# Mutating a nanobody against a Ferrovibrio SufE family protein

The surface this nanobody covered on its target, a SufE family protein from Ferrovibrio, was mostly helical, with a short loop between helices. It was rich in acidic side chains, among which lay a pair of phenylalanines and a few basic residues. Every structure and every change in binding described here was predicted, not measured.

Target sequence: MSEADIRAVQDEIIEDFGTFDDWMDRYRFLIDLGRGLPPYPDELRTDDWRVKGCINRAWLHGEARDGRVYYQASSESEIVAGLIALLLKVYSGRTPQEIVDTPPEFLQKIGVWENITSNRINGLNGMIALIQAVAKAELKAA

Starting nanobody: DVQLQESGGGLVQAGGSLRLSCAASGSLDDHSVVGWWRQAPGKEREFVARILNGTDTRLADSVKGRFTISIDSAENTLALQMNRLKPEDTAVYYCFALGLEKYWGQGTQVTVSS

This is the structural model for those sequences.
Amino acid sequence: MSEADIRAVQDEIIEDFGTFDDWMDRYRFLIDLGRGLPPYPDELRTDDWRVKGCINRAWLHGEARDGRVYYQASSESEIVAGLIALLLKVYSGRTPQEIVDTPPEFLQKIGVWENITSNRINGLNGMIALIQAVAKAELKAA
Amino acid sequence: DVQLQESGGGLVQAGGSLRLSCAASGSLDDHSVVGWWRQAPGKEREFVARILNGTDTRLADSVKGRFTISIDSAENTLALQMNRLKPEDTAVYYCFALGLEKYWGQGTQVTVSS
């Protein structure tokens, strides 16, 4: 039961980040995560999937299959790419209802909002908005 | 995927030492964080030590000054040297590797008798 719990995944991320002494260590880990993000398909680098309102180029694509939503994403910002890797770990492969019901509270608890630039905040909020928008659209179409 | 296998556990008297080792089927260098957690019967798992990016170490306050963590990239092994052991160190010790995914070993029992 709890192993499929979207909140339990966030709690695990919070626990993992608790092993770092300060933001510099967390930042370094996030950079590494972003470098491991799977390549984003070139054919999906379109304006429809582009994150708006930030200087750095970023894309997020979501598609539903078999009652679950799957996401792919990229960002030119290394730190945002790392945060995307965590967002995808939380949200990809979940039902639309799970996604809509579960805000990314882990971001606050690991210190993200206090420690990144306004452009990176804009990009990250744009990603979160797109993740949520895809899931909300699937709920309405159901 | 990486498979992790701990060794070196056993029974030791208080004040004694043990050295745990963790062998990996894939490169430990492919994971940003490697380290150890432990779990005593009936308790929540507890962080022990980790290495970030091969050089940056942290130990839990309860083991600082007694435990040392190290990695041998050439042998692809992670070690935990445990000195001045106490009965409260009794637990199953798990090796872990953390990057985008997290992997755990099967655990090795450490028992510290009074």
């Amino acid at each position: 039961m709890s192993e499929a719990d979207i909140r339990a995944v966030q709690d695990e991320i919070i626990e993992d980040f608790g092993t770092f002494d300060d933001w510099m260590d967390r930042y370094r880990f996030l950079i590494d995560l972003g470098r491991g993000l799977p390549p984003y398909p070139d054919e999906l680098r379109t304006d429809d999937w582009r994150v708006k309102g930030c200087i750095n180029r970023a894309w997020l694509h979501g598609e539903a299959r078999d009652g679950r939503v799957y996401y792919q994403a990229s960002s030119e910002s290394e730190i945002v790419a790392g945060l995307i890797a965590l967002l995808l770990k939380v949200y990809s492969g979940r039902t639309p209802q799970e996604i809509v019901d579960t805000p990314p509270e882990f971001l606050q608890k690991i210190g993200v909002w206090e420690n990144i630039t306004s452009n990176r905040i804009n990009g990250l909020n744009g990603m979160i908005a797109l993740i949520q928008a895809v899931a909300k659209a699937e709920l309405k179409a159901a | 995927d990486v498979q992790l296998q701990e060794s070196g556990g056993g029974l030791v008297q208080a004040g004694g030492s043990l050295r745990l080792s963790c062998a990996a089927s894939g490169s430990l260098d492919d994971h940003s964080v490697v380290g150890w957690w432990r779990q005593a019967p009936g308790k929540e798992r507890e962080f022990v030590a980790r290495i970030l990016n091969g050089t940056d170490t942290r130990l839990a306050d309860s083991v600082k000054g007694r435990f040392t963590i190290s990695i041998d990239s050439a042998e692809n092994t992670l070690a935990l040297q445990m000195n001045r052991l106490k009965p409260e160190d009794t637990a199953v010790y798990y090796c872990f590797a953390l990057g985008l995914e997290k992997y755990w070993g099967q655990g090795t029992q450490v028992t510290v008798s009074s």

Numbering runs sequentially along each chain rather than by an antibody scheme. At the outset, the binder's CDR1 lay against target F20, F29 and D32, while CDR2 reached from the target's loop to D32. CDR3 met target E12, D16, F29, A85 and K89, and the framework covered target E15 and T19. Each round was compared with the baseline, the best design up to that point.

## Round 1: L52F

In the L52F variant, predicted recognition of the target improved over the baseline. In CDR2, leucine had rested against target F20 and D25. Phenylalanine kept those contacts and also reached R28 and F29, suggesting that the larger ring filled this partly aromatic patch better. Although binder R50 lost its salt bridge to target D25 and binder R58 its packing against D21, F52 was carried forward.

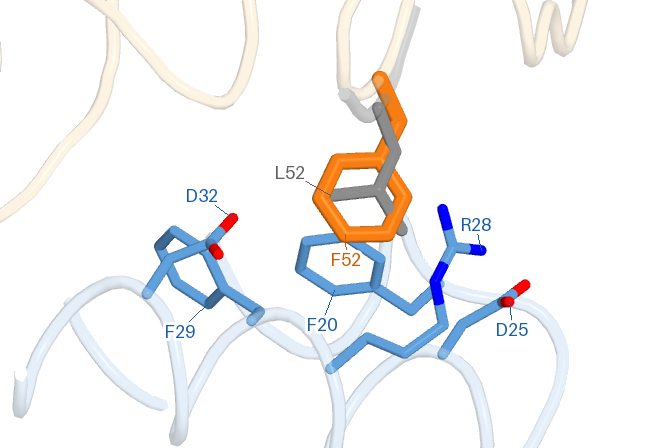
L52F beside target F20, D25, R28, F29 and D32, with the old side chain gray, the new one orange and target residues blue. Dashes in these pictures mark polar contacts in a single prediction; the description keeps to bonds found in a majority of the models.

## Round 2: D56R

The D56R variant was predicted to be a better binder than the baseline. This CDR2 aspartate had paired with target R28 while sitting near the like charge of D25. Arginine reversed the arrangement, pairing with D25 near R28. Each had an attraction and a repulsion, so the surface's overall acidity may have tipped the balance. R56 was kept.

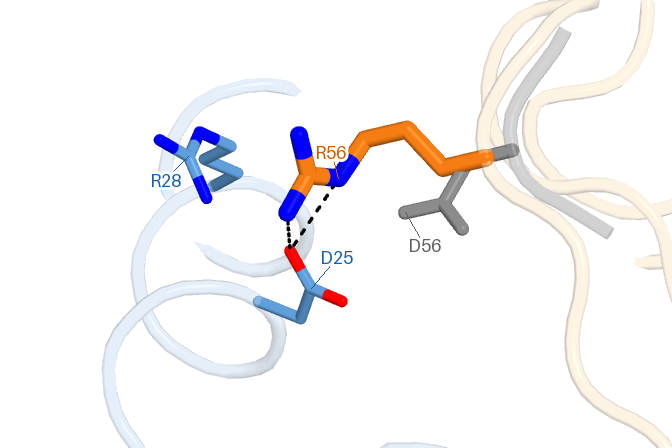
D56R with target D25 and R28.

## Round 3: R58Q

With R58Q, the binder was expected to bind far less avidly. The CDR2 arginine had hydrogen-bonded to the backbone of target G18 and T19, lain against T19 and D21, and formed a salt bridge with D21. The variant could not be placed reliably, so its contacts were unknown. Shorter, neutral glutamine probably could not sustain that network, and R58 stayed.

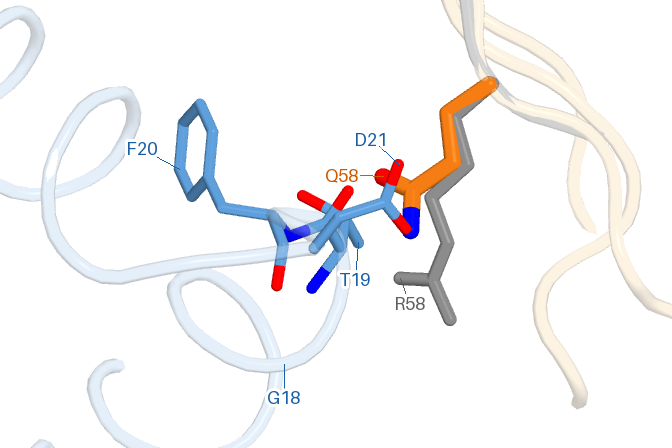
R58Q laid onto the earlier design's pose, with target G18, T19, F20 and D21.

## Round 4: R56Y, L98I, G99I and K102V

Together, R56Y, L98I, G99I and K102V sent predicted binding far below the baseline. Binder R56 had paired with target D25, and K102 with E12, E15 and D16. Binder L98 had leaned on target D16 and F29, while G99 grazed F29 and L33. No dependable model of the new complex emerged. Removing positive charges from an acidic interface was a plausible cause, but no single mutation could be blamed. None was kept.

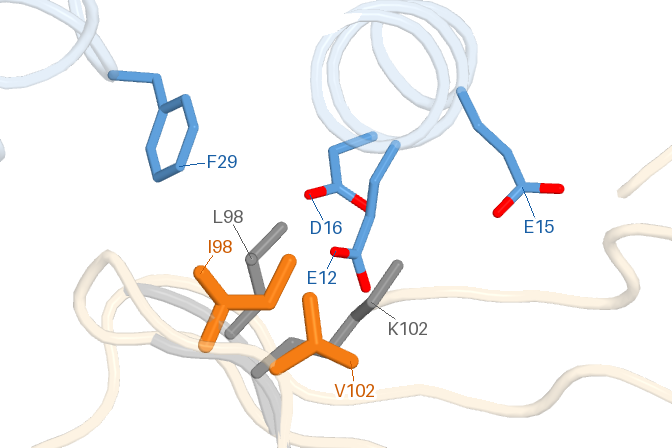
K102V and L98I laid onto the earlier design's pose, with target E12, E15, D16 and F29.

## Round 5: F52L

In the F52L variant, modelled recognition was poorer than in the baseline. Restoring leucine gave up contact with target R28 and F29. Binder S32 and N53 also lost their hydrogen bonds to target D32, and binder R58 moved a backbone bond from T19 to F20. New salt bridges from binder R50 and R56 to target D21 apparently did not compensate. F52 remained.

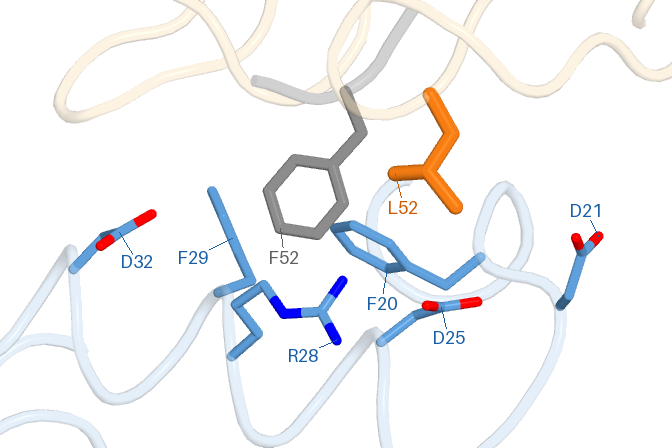
F52L with target F20, D21, D25, R28, F29 and D32.

## Round 6: R56L

The R56L variant was computed to be a worse binder than the baseline. Leucine only brushed target D25 and R28, and the salt bridge to D25 was gone. Relief from repulsion by R28 seemingly counted for less than a polar partner for D25, so R56 stayed.

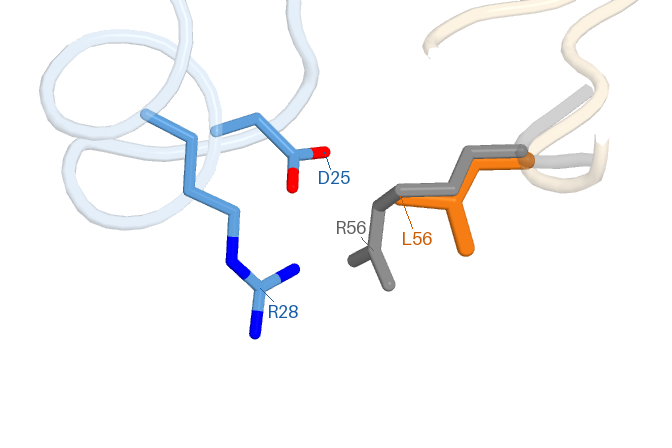
R56L with target D25 and R28.

## Round 7: R56Q, R58K, G99R and L100M

With R56Q, R58K, G99R and L100M, the binder was predicted to bind less avidly. Binder Q56 scarcely reached target D25. Binder K58 kept the salt bridge to D21 and the backbone bond to T19, but not the bond to G18. In CDR3, R99 gained a hydrogen bond to the backbone of target D32, while M100 held A85 and K89 but lost L33. Any of these losses could have mattered, and the set was dropped.

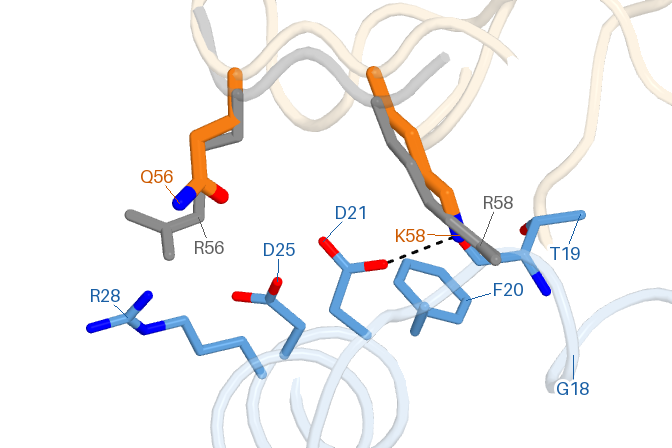
R58K and R56Q with target G18, T19, F20, D21, D25 and R28.

## Round 8: R50S, N53R, L98W and G99L

Combining R50S, N53R, L98W and G99L brought predicted binding down sharply. In CDR2, S50 lost arginine's bond to the target T19 backbone and its salt bridge to D25. Binder R53 exchanged a hydrogen bond to target D32 for a salt bridge and engaged R28, despite nearby positive charges. Binder W98 added contact with target F20, while L99 remained peripheral.

Elsewhere, binder L100 lost its backbone bond to target K89, and K102 its packing against E12. The loss of R50 or extra bulk in CDR3 might have been responsible, but the effects could not be separated. The baseline stood.

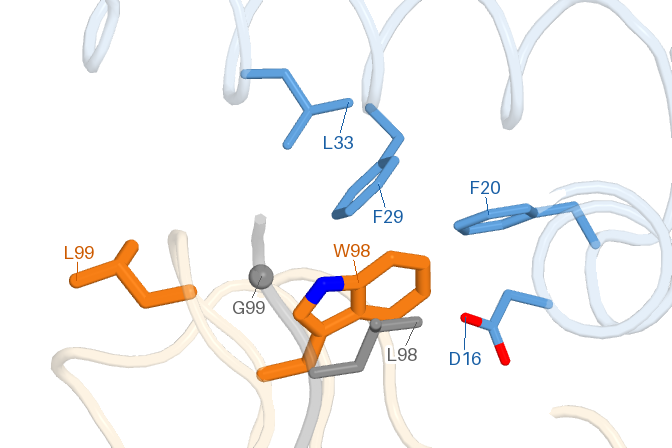
L98W and G99L with target D16, F20, F29 and L33.

## Round 9: R58Y

In the R58Y variant, predicted recognition was poorer than in the baseline. Tyrosine still lay against target T19 and D21, but made neither the backbone hydrogen bonds nor the salt bridge. Packing alone appeared insufficient here, and R58 was retained.

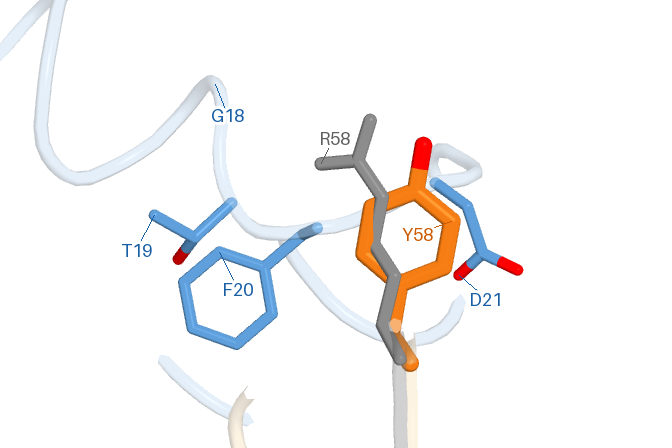
R58Y with target G18, T19, F20 and D21.

## Round 10: H31Y, N53R, R56N and E101V

The variant carrying H31Y, N53R, R56N and E101V was modelled as a better binder than the baseline. Binder R53 replaced a hydrogen bond to target D32 with a salt bridge. It also lay along target R28 and bonded to its backbone, despite the like charges of R28 and R35. Binder N56 kept hold of target D25 through a hydrogen bond instead of a salt bridge. Binder V101 gave up glutamate's salt bridge to target K89, and position 31 had no lasting contact before or after.

R53 offered a tempting explanation, but it was never tested alone and had also appeared in round 8. All four mutations entered the baseline.

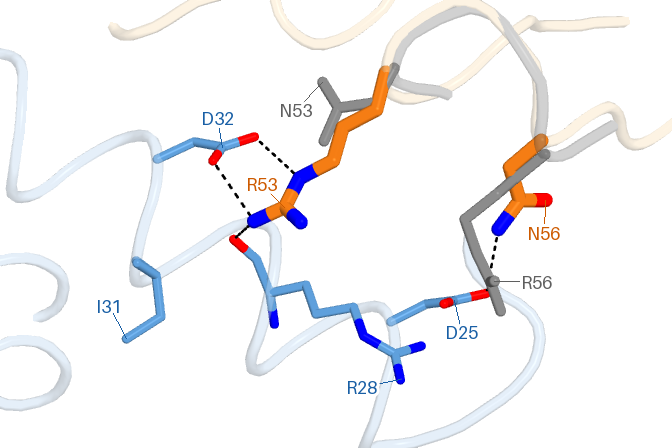
N53R and R56N with target D25, R28, I31 and D32.

## Round 11: S32K

With S32K, the binder was expected to bind less avidly. This CDR1 serine had nestled against target F29 and D32, hydrogen-bonding to the latter. Lysine kept the packing but lost the bond and, despite its charge, formed no salt bridge. Binder L100 also lost contact with target L33. The site may have suited only a short side chain, and S32 stayed.

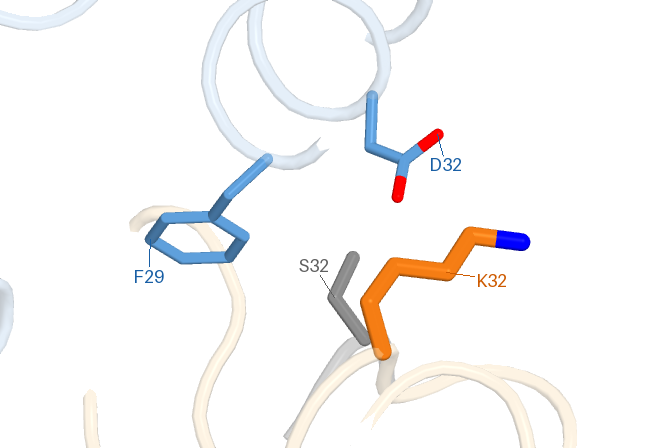
S32K with target F29 and D32.

## Round 12: S32I

S32I lowered predicted binding relative to the baseline. Isoleucine touched target L33 as well as F29 and D32, but its side chain could not hydrogen-bond, and binder K102 lost its packing against target D16. Extra nonpolar contact seemed a poor exchange for serine's hydroxyl, and the mutation was discarded.

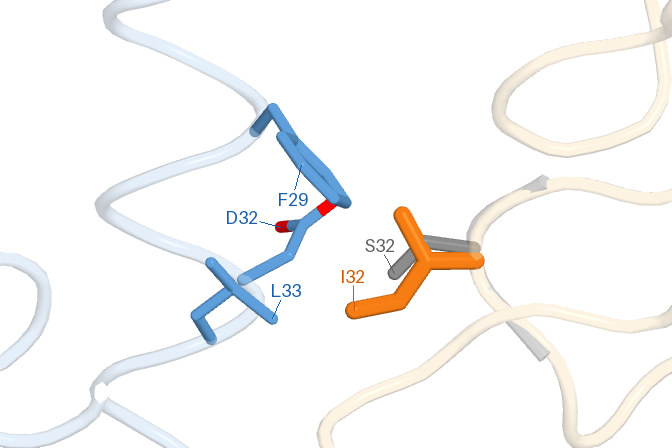
S32I with target F29, D32 and L33.

## Round 13: L98Y

In the L98Y variant, computed recognition was poorer than in the baseline. Tyrosine preserved leucine's contacts with target D16 and F29 and added a hydrogen bond to D16. However, binder L100 lost its packing against target L33, A85 and K89, gaining only G36. The larger residue probably disturbed its CDR3 neighbor. L98 was retained.

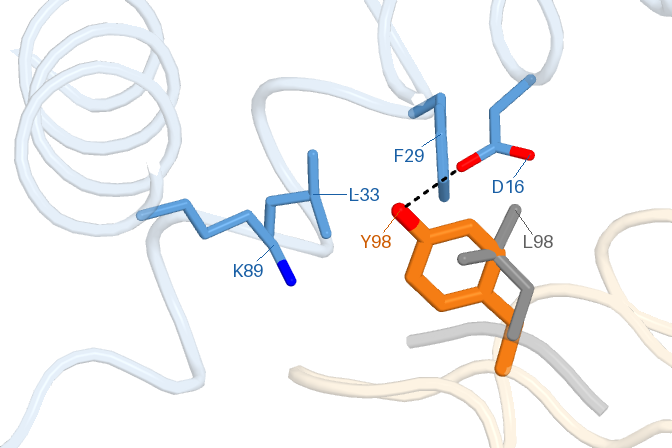
L98Y with target D16, F29, L33 and K89.

## Round 14: S32D

The S32D variant was predicted to be a far worse binder than the baseline. The new aspartate still touched target F29 and D32, but the hydrogen bond gave way to a close approach of negative charges. That repulsion probably explained why it fared worse than lysine or isoleucine. S32 remained.

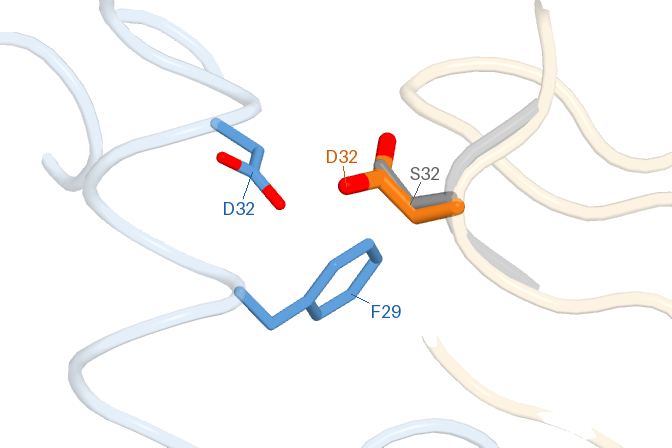
Binder mutation S32D with target F29 and D32.

## Round 15: V101I

With V101I, the binder was expected to bind about as before. This CDR3 valine had only skimmed target K89, and isoleucine made no persistent contact, so the interface apparently had little to gain or lose. The baseline kept V101.

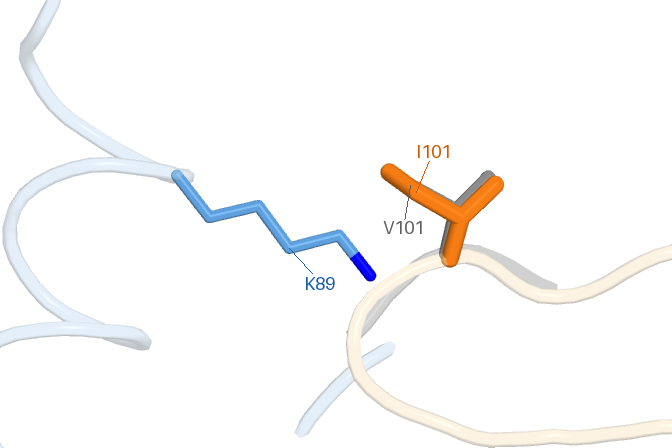
V101I with target K89.

## Round 16: K102Y

K102Y took predicted binding far below the baseline. Tyrosine still lay against target E12 and D16 and hydrogen-bonded to D16, but lysine's salt bridges to E12, E15 and D16 vanished. Binder R58 lost its bond to target G18, L98 its packing against D16, and L100 its packing against L33. Although binder R45 gained a salt bridge to target E12, the acidic cluster seemed to need a positive charge at position 102. K102 stayed.

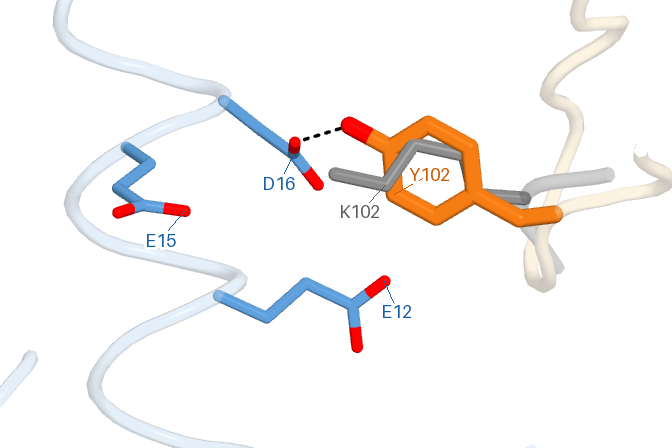
K102Y with target E12, E15 and D16.

## The design with H31Y, L52F, N53R, D56N and E101V

The best design overall came from round 10. It was predicted to bind far better than the starting nanobody, and its interface was modelled with confidence.

Final nanobody: DVQLQESGGGLVQAGGSLRLSCAASGSLDDYSVVGWWRQAPGKEREFVARIFRGTNTRLADSVKGRFTISIDSAENTLALQMNRLKPEDTAVYYCFALGLVKYWGQGTQVTVSS

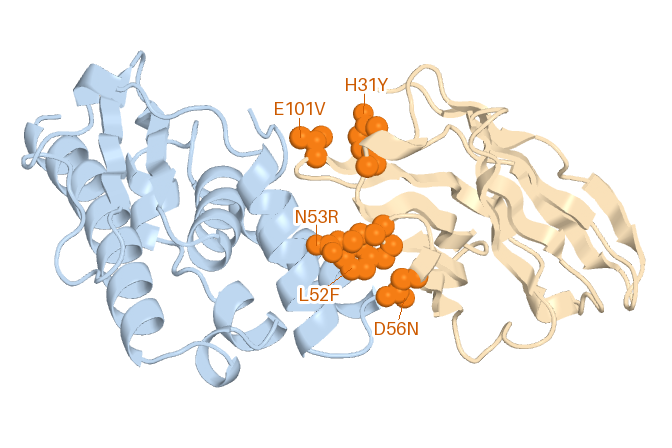
The whole final complex, with the target pale blue, the binder pale orange and side chains that differ from the start as orange spheres.

## What this target wants from a binder

The predictions favored positive side chains placed against particular target acids: binder K102 at E12, E15 and D16, and binder R58 at D21, where it also held the nearby backbone. They favored aromatic F52 across target F20 and F29, small, hydrogen-bonding S32 against target D32, and a partner for target D25 at binder position 56, either arginine or, in the final combination, asparagine.

Binder leucines 98 and 100 supplied packing against target F29, L33 and A85. Binder R50 and R53 engaged target T19 and D32, while framework W37, R45 and F47 covered E15 and T19, though the separate worth of these arginines and framework residues was not tested.

The predictions argued against removing the charge at binder positions 58 or 102, putting leucine at 52 or 56, enlarging 98, or placing anything bulky or, especially, acidic at 32. A new contact was no guarantee of better predicted binding when existing ones were lost alongside it.